Editing a minibinder against an archaeal 4Fe-4S ferredoxin

A tryptophan stands out among the leucines, alanines and arginines of this site on a 4Fe-4S ferredoxin from a Candidatus Bathyarchaeota archaeon. The binder is a helical minibinder of 66 residues. All structures and effects on binding here come from computational prediction, not measurement.

Target sequence (possibly one domain of the protein): MLARGKLPELRHVLSISVASRLIRNARVLLYSECLRDEWPELLAQEAEGHVALCACLERDHICHITAKLATMIVMGAPRAFKVLTVDGSPHCLQLHFAIRQAARITGRELPIRHLVIEKGQLYEVEPAVVRAARHLSELQGLWSQARGTSDK

Starting binder: GSYRERLKRALLELYEKYSGDPIAARFIRAVRDIDDLDNEDLEDAIEIGAAIVRARGLPPFEFEPQ

The two are predicted to dock like this:
Amino acid sequence: MLARGKLPELRHVLSISVASRLIRNARVLLYSECLRDEWPELLAQEAEGHVALCACLERDHICHITAKLATMIVMGAPRAFKVLTVDGSPHCLQLHFAIRQAARITGRELPIRHLVIEKGQLYEVEPAVVRAARHLSELQGLWSQARGTSDK
Amino acid sequence: GSYRERLKRALLELYEKYSGDPIAARFIRAVRDIDDLDNEDLEDAIEIGAAIVRARGLPPFEFEPQ
């Protein structure tokens, strides 16, 4: 394990109080717990300046996570969310869906960024891709290429 | 048919018409099952697919929204 950056303090999304002072006006990083072991350097990088909250999507029920996030948006007043998972796992897609659904439930508009790790590289994924894709980085890549295609 | 039925039909037509192109085939595989997509998801998928078709220099895909 090569952890040159500091891993964020381990905090589970379902365990934190939605009224915690940590949440107020915070940029919140939501991430899949496995990243602590699989991609610790990328996790540390992306957690910089964020309150990092993890979920174990094999153990935690996605409806509980969605409800907690919606309550947090209303009661905790975070400034923004960033979601970080690996790509290619149905469980990881659920976290990306959960934060968008939570925002939808509350009617609150706040910045949400979606990032995935594929083969050690980070990809930022646009909302339209999050909603339609089975494979986030693949569809995002095709979309970006189609819009960025110019004379070659 | 309903607007939803028109959207599903349009996306399936896009799939059938362009599945022979290797880049369009990757798009088709990267999209979630059509029955799991709501209207906004379907509109986004059609927009992305149409843009890919255009970027590949294939005959354009035409879809008239509501």
């Amino acid at each position: 394990m090569l952890a040159r950056g500091k891993l964020p303090e381990l905090r589970h999304v379902l365990s934190i109080s939605v009224a915690s002072r940590l949440i107020r006006n915070a940029r919140v990083l939501l991430y899949s717990e496995c990243l602590r072991d699989e991609w610790p350097e990328l996790l540390a990088q992306e957690a910089e300046g964020h309150v990092a909250l993890c979920a174990c999507l094999e153990r935690d029920h996605i409806c509980h996570i969605t409800a907690k996030l919606a309550t947090m948006i209303v009661m905790g007043a975070p400034r923004a969310f960033k979601v970080l998972t690996v790509d290619g796992s149905p469980h990881c897609l659920q976290l990306h869906f959960a934060i968008r659904q939570a925002a939808r439930i509350t009617g609150r508009e706040l910045p949400i960024r979606h990032l995935v790790i594929e083969k050690g590289q980070l990809y930022e994924v646009e909302p339209a891709v999050v909603r339609a894709a089975r494979h986030l980085s693949e569809l995002q890549g095709l979309w970006s290429q189609a819009r960025g295609t110019s004379d070659k | 048919g309903s607007y939803r039925e028109r959207l599903k039909r349009a996306l399936l037509e896009l799939y059938e018409k362009y599945s022979g192109d290797p880049i369009a085939a990757r798009f088709i595989r990267a999209v979630r099952d059509i029955d799991d997509l709501d209207n906004e998801d379907l509109e986004d998928a059609i927009e992305i697919g149409a843009a890919i078709v255009r970027a590949r220099g294939l005959p354009p895909f035409e879809f008239e929204p509501q």

Binder helix 2 lies against target Glu138, Leu139 and Leu142, the next loop follows the target backbone around Arg134, and helix 3 runs from target Arg131 past Trp143. Each trial edits the binder's running best, initially the starting design.

In trial 1, p.Val31Thr is expected to reduce affinity greatly. Binder Val31, in the loop, rests against target Leu139 and forms a backbone hydrogen bond to Arg134. The variant cannot be placed reliably. Threonine has a similar shape, so its hydroxyl may be what suits this hydrophobic spot poorly.

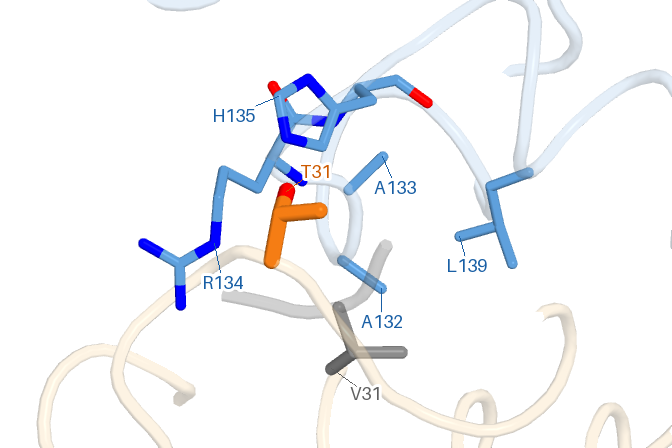
The p.Val31Thr variant overlaid on the earlier pose, with the old side chain gray, the new one orange, and target residues including Arg134 and Leu139 blue. The close-ups each come from a single predicted structure, whose polar contacts are dashed; the text counts only contacts that most of the models share.

Trial 2, p.Ile52Val, is expected to reduce affinity sharply. Binder Ile52, in helix 3, only grazes target Leu142 and Ala146, yet removing a methyl group leaves no dependable binding pose. Such light contacts do not explain so large an effect.

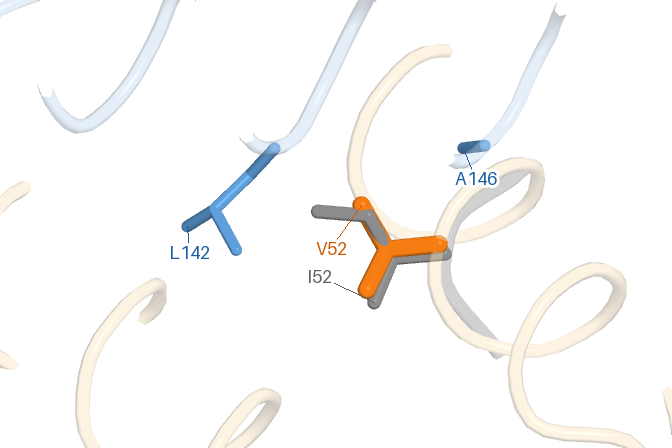
The p.Ile52Val variant overlaid on the earlier pose, beside target Leu142 and Ala146.

Trial 3 combines p.Arg26Asn, p.Ala30Lys and p.Glu47Tyr, and is expected to reduce affinity greatly. In binder helix 2, Arg26 forms a salt bridge with target Glu138 and leans on Leu142. Binder Ala30 fits against target Glu138 and Leu139, while binder Glu47, in helix 3, meets target Trp143. The variant's placement is uncertain. Lost charge pairing or crowding by lysine could contribute, but no edit is isolated.

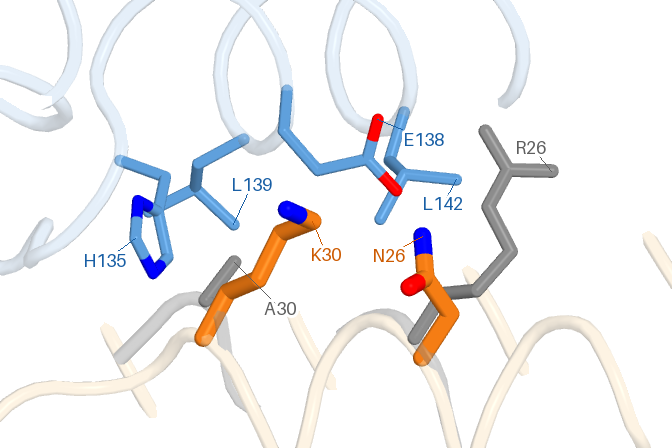
The p.Ala30Lys and p.Arg26Asn edits overlaid on the earlier pose, near target His135, Glu138, Leu139 and Leu142.

In trial 4, p.Phe27Trp is expected to reduce affinity substantially. Binder Phe27, in helix 2, presses on target Leu139. No convincing complex emerges with tryptophan, whose larger ring may not fit there.

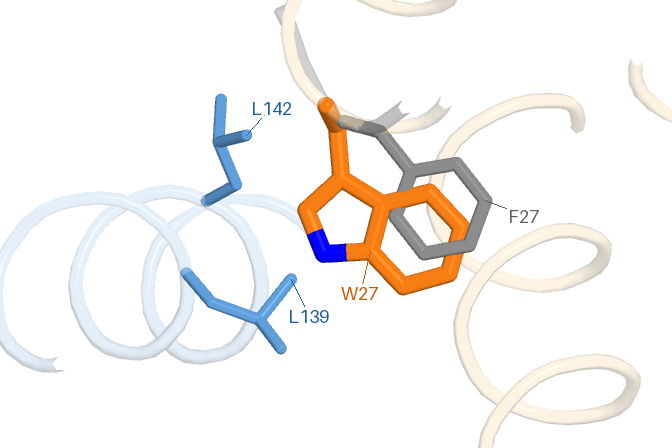
The p.Phe27Trp variant overlaid on the earlier pose, beside target Leu139 and Leu142.

Trial 5 makes p.Arg32Tyr, which is expected to reduce affinity greatly. From the binder loop, Arg32 lies against target Phe97, Ala132, Ala133 and Arg134, and hydrogen bonds to the backbone of target Arg131 and Ala132. The variant has no reliable pose, suggesting that a rigid ring cannot replace arginine's flexible reach and hydrogen bond donors.

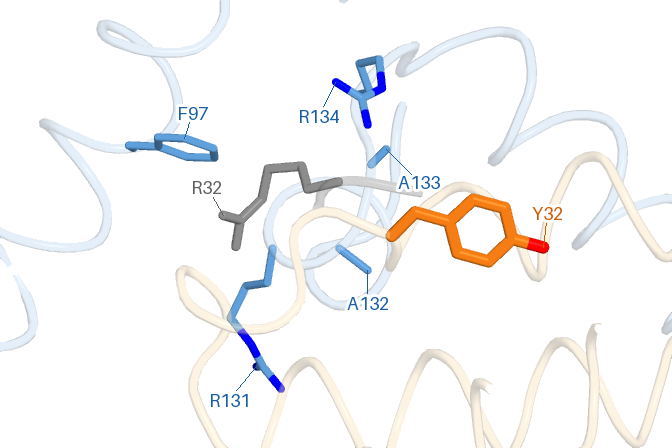
The p.Arg32Tyr variant overlaid on the earlier pose, with target Phe97 and Arg131 through Arg134.

Together, p.Ala30Ser, p.Arg32Gln and p.Asp44Phe in trial 6 are expected to reduce affinity sharply. Binder Ala30 and Arg32 both hydrogen bond to the target backbone, while binder Asp44, in helix 3, touches target Ala128 and pairs with Arg131. The variant cannot be positioned with confidence, and the loss cannot be assigned to one edit.

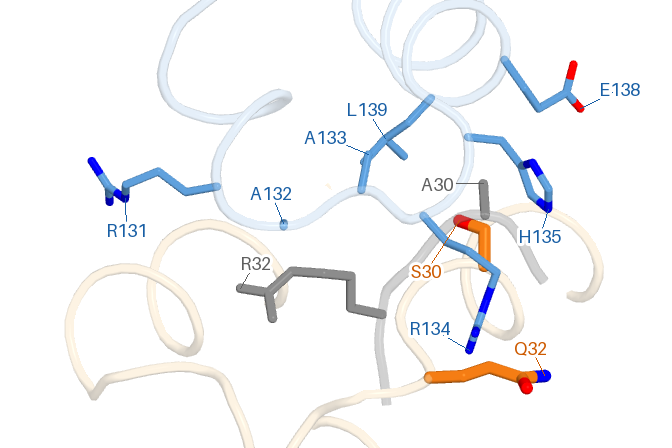
The p.Ala30Ser and p.Arg32Gln edits overlaid on the earlier pose, along target Arg131 through His135.

Trial 7, p.Arg26Ser with p.Arg32Ala, is expected to reduce affinity greatly. Short side chains replace the binder arginines that reach target Glu138 and Phe97, and the binding mode becomes uncertain. Either truncation could be responsible.

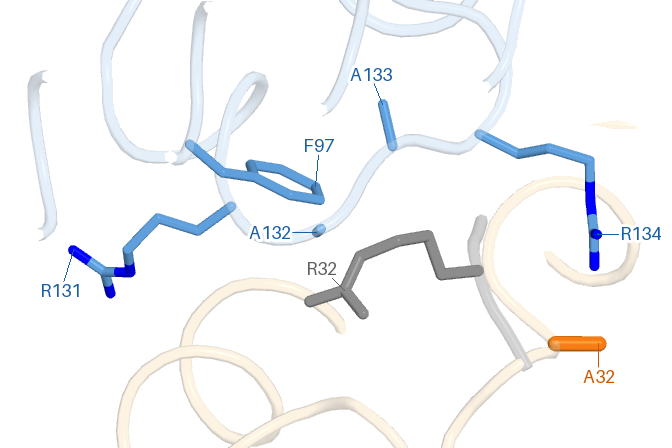
The p.Arg32Ala edit overlaid on the earlier pose, near target Phe97, Ala132 and Arg134.

In trial 8, p.Arg26Gly is expected to reduce affinity substantially. Glycine has no side chain to pair with target Glu138 or cover Leu142, and no trustworthy pose results. It also tends to destabilize helices, so charge may be only part of the reason.

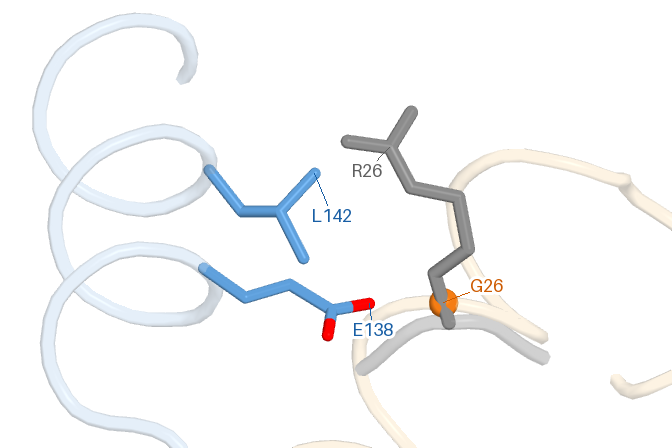
The p.Arg26Gly edit beside target Glu138 and Leu142.

Trial 9 combines p.Ile23Val, p.Asn39Val and p.Asp41Glu, and is expected to enhance affinity. Binder position 23, in helix 2, brushes target Leu142 before and after. In binder helix 3, position 39 has no consistent target contact either way, and Glu41 stays against target Arg131 but lacks aspartate's salt bridge to it. The contacts do not explain the gain. All three edits enter the running best.

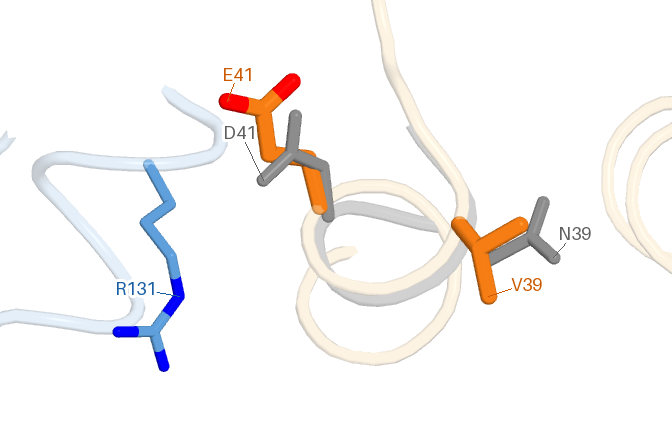
The p.Asp41Glu and p.Asn39Val edits with target Arg131.

Together, p.Tyr15Met and p.Leu37Met in trial 10 are expected to enhance affinity. Binder position 15, in helix 1, makes no lasting target contact, and loop position 37 skims target Arg131 and Ala132 with either side chain. Binder Val31 loses its contact with target Leu139. Nothing here accounts for the improvement, which might arise within the binder's own fold. Both edits are carried forward.

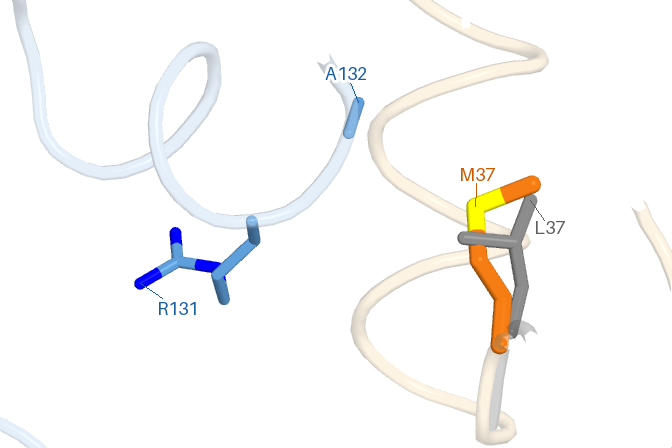
The p.Leu37Met edit near target Arg131 and Ala132.

Trial 11 brings p.Arg26Gln, p.Glu41Asp and p.Ala55Arg, and is expected to reduce affinity greatly. Binder Gln26 still covers target Leu142 but has no salt bridge to Glu138. In helix 3, binder Asp41 and Arg55 keep contact with target Arg131 and Ala146, respectively. Elsewhere, binder Arg32 loses its packing against target Arg134, and binder Glu40 its packing and salt bridge with target Arg131. Weaker charge pairing is a plausible cause.

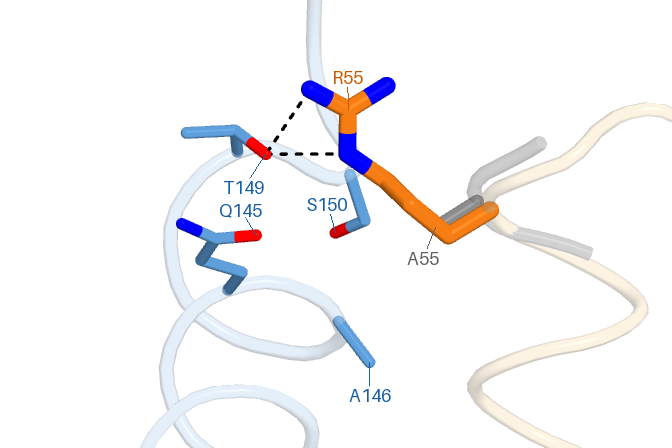
The p.Ala55Arg edit among target Gln145, Ala146, Thr149 and Ser150.

In trial 12, p.Arg32Tyr, now made on the updated running best, is expected to reduce affinity sharply. Arginine's contacts with target Phe97 and Arg131 through Arg134 again give way to an uncertain pose, so the preference appears to survive the intervening edits.

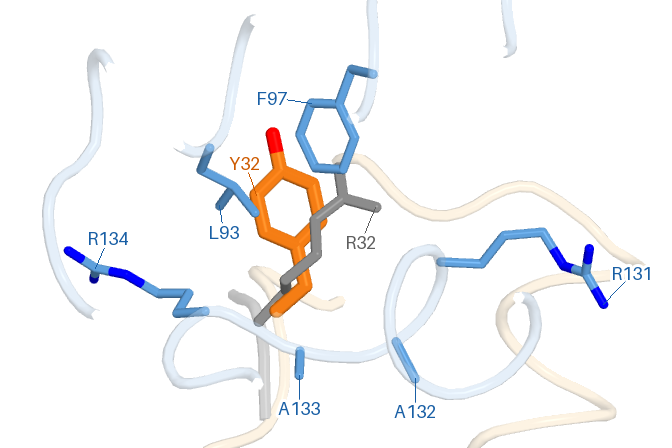
The p.Arg32Tyr edit with target Leu93, Phe97 and Arg131 through Arg134.

Trial 13 joins p.Arg26Tyr, p.Glu47Phe and p.Ile48Val, which are expected to reduce affinity substantially. They remove the binder's charged partner for target Glu138, put a ring at a position facing target Trp143, and shorten a helix 3 side chain spanning target Leu139 and Trp143. The complex is not reliably modelled, and the effects cannot be separated.

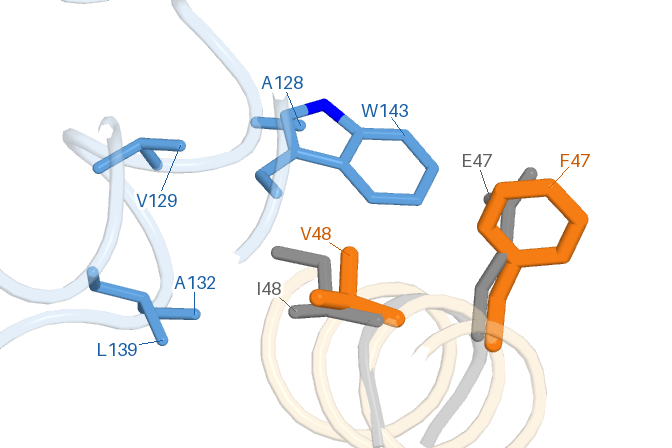
The p.Ile48Val and p.Glu47Phe edits overlaid on the earlier pose, near target Ala128, Leu139 and Trp143.

In trial 14, p.Asp38Glu and p.Ala55Ile are expected to reduce affinity greatly. Binder loop residue Asp38 only grazes target Arg104 at this stage, and glutamate keeps no regular contact. Binder Ile55 meets target Ala146 as alanine does. These modest differences leave the large loss unexplained.

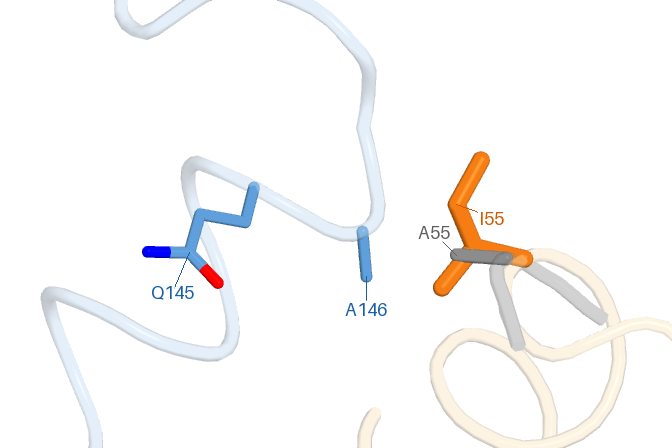
The p.Ala55Ile edit beside target Gln145 and Ala146.

Trial 15, p.Asp44Ser, is expected to enhance affinity. Binder Ser44 stays against target Ala128 and exchanges the salt bridge with Arg131 for a hydrogen bond. Binder Val31 gains contact with target Ala132, and binder Ile48 with target Ala128. A smaller polar side chain may let the surfaces settle closer together. The edit joins the running best.

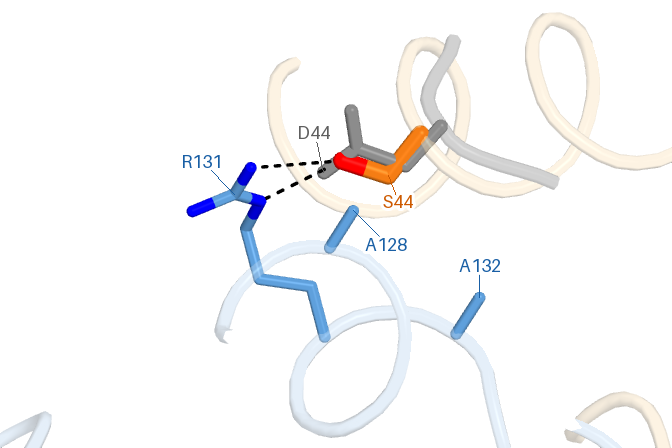
The p.Asp44Ser edit with target Ala128, Arg131 and Ala132.

Trial 16 pairs p.Ala30Gly with p.Ile48Val and is expected to reduce affinity sharply. Binder Gly30 keeps the backbone hydrogen bond with target Arg134, but loses the one with His135 and the packing against Glu138 and Leu139. Binder Val48 still reaches target Leu139 and Trp143, but no longer Ala128 or Val129. Binder Val31 also loses its packing with target Ala132. Both edits remove a methyl group, probably loosening a close fit.

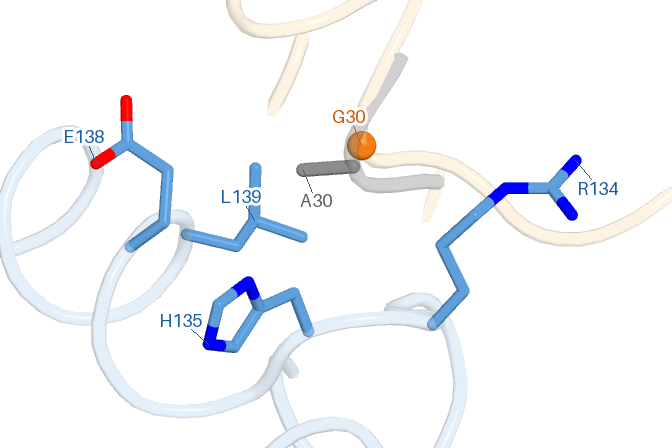
The p.Ala30Gly edit among target Arg134, His135, Glu138 and Leu139.

In trial 17, p.Arg26Leu and p.Glu40Thr are expected to reduce affinity greatly. Binder Arg26 pairs with target Glu138, while binder Glu40, in helix 3, pairs with target Arg104 and rests on Arg131. Neutral replacements cannot form these salt bridges, which may be why no dependable pose is found.

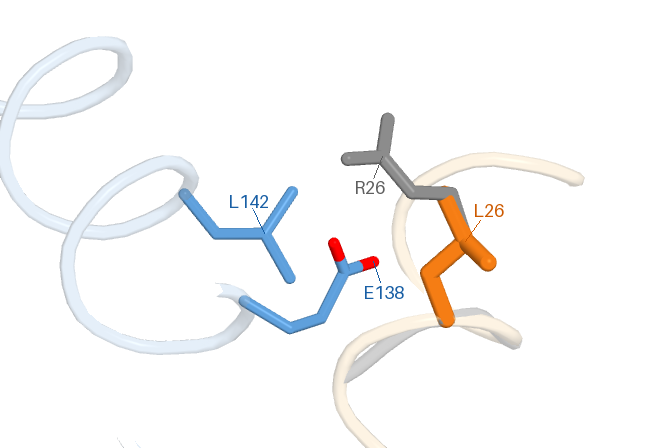
The p.Arg26Leu edit overlaid on the earlier pose, beside target Glu138 and Leu142.

The overall best is the design from trial 15, carrying p.Tyr15Met, p.Ile23Val, p.Leu37Met, p.Asn39Val, p.Asp41Glu and p.Asp44Ser. Together these edits are expected to enhance affinity greatly over the start, and the interface is predicted with confidence.

Final binder: GSYRERLKRALLELMEKYSGDPVAARFIRAVRDIDDMDVEELESAIEIGAAIVRARGLPPFEFEPQ

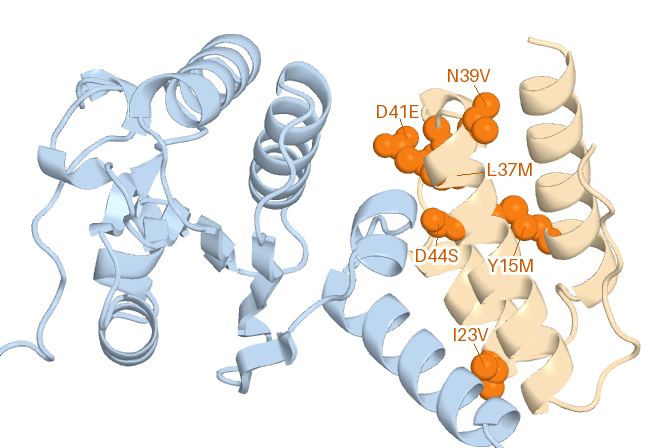
The final complex, with the target pale blue, the binder pale orange, and side chains that differ from the start as orange spheres.

The predictions favor a binder with arginine at position 26, pairing with target Glu138 and covering Leu142, and at position 32, lying against target Phe97 and the backbone around Ala132. They also favor a close hydrophobic fit: binder Phe27, Ala30 and Ile48 around target Leu139, binder Val31 against target Ala132, and binder Ile52 against target Leu142. Binder Glu47, Ile48 and Ala51 cover target Trp143.

Toward the target's basic patch, the favored design pairs binder Asp38 and Glu40 with target Arg104, and binder Glu41 with target Arg100, though at binder position 44 a small neutral serine does better than aspartate. Single edits argue against glycine at binder position 26, a larger ring at 27, a hydroxyl at 31, tyrosine at 32 and a shorter chain at 52. Replacing binder Ala30 or Ala55, shortening Ile48 or making position 47 aromatic also looks unfavorable, although that evidence comes only from combined edits.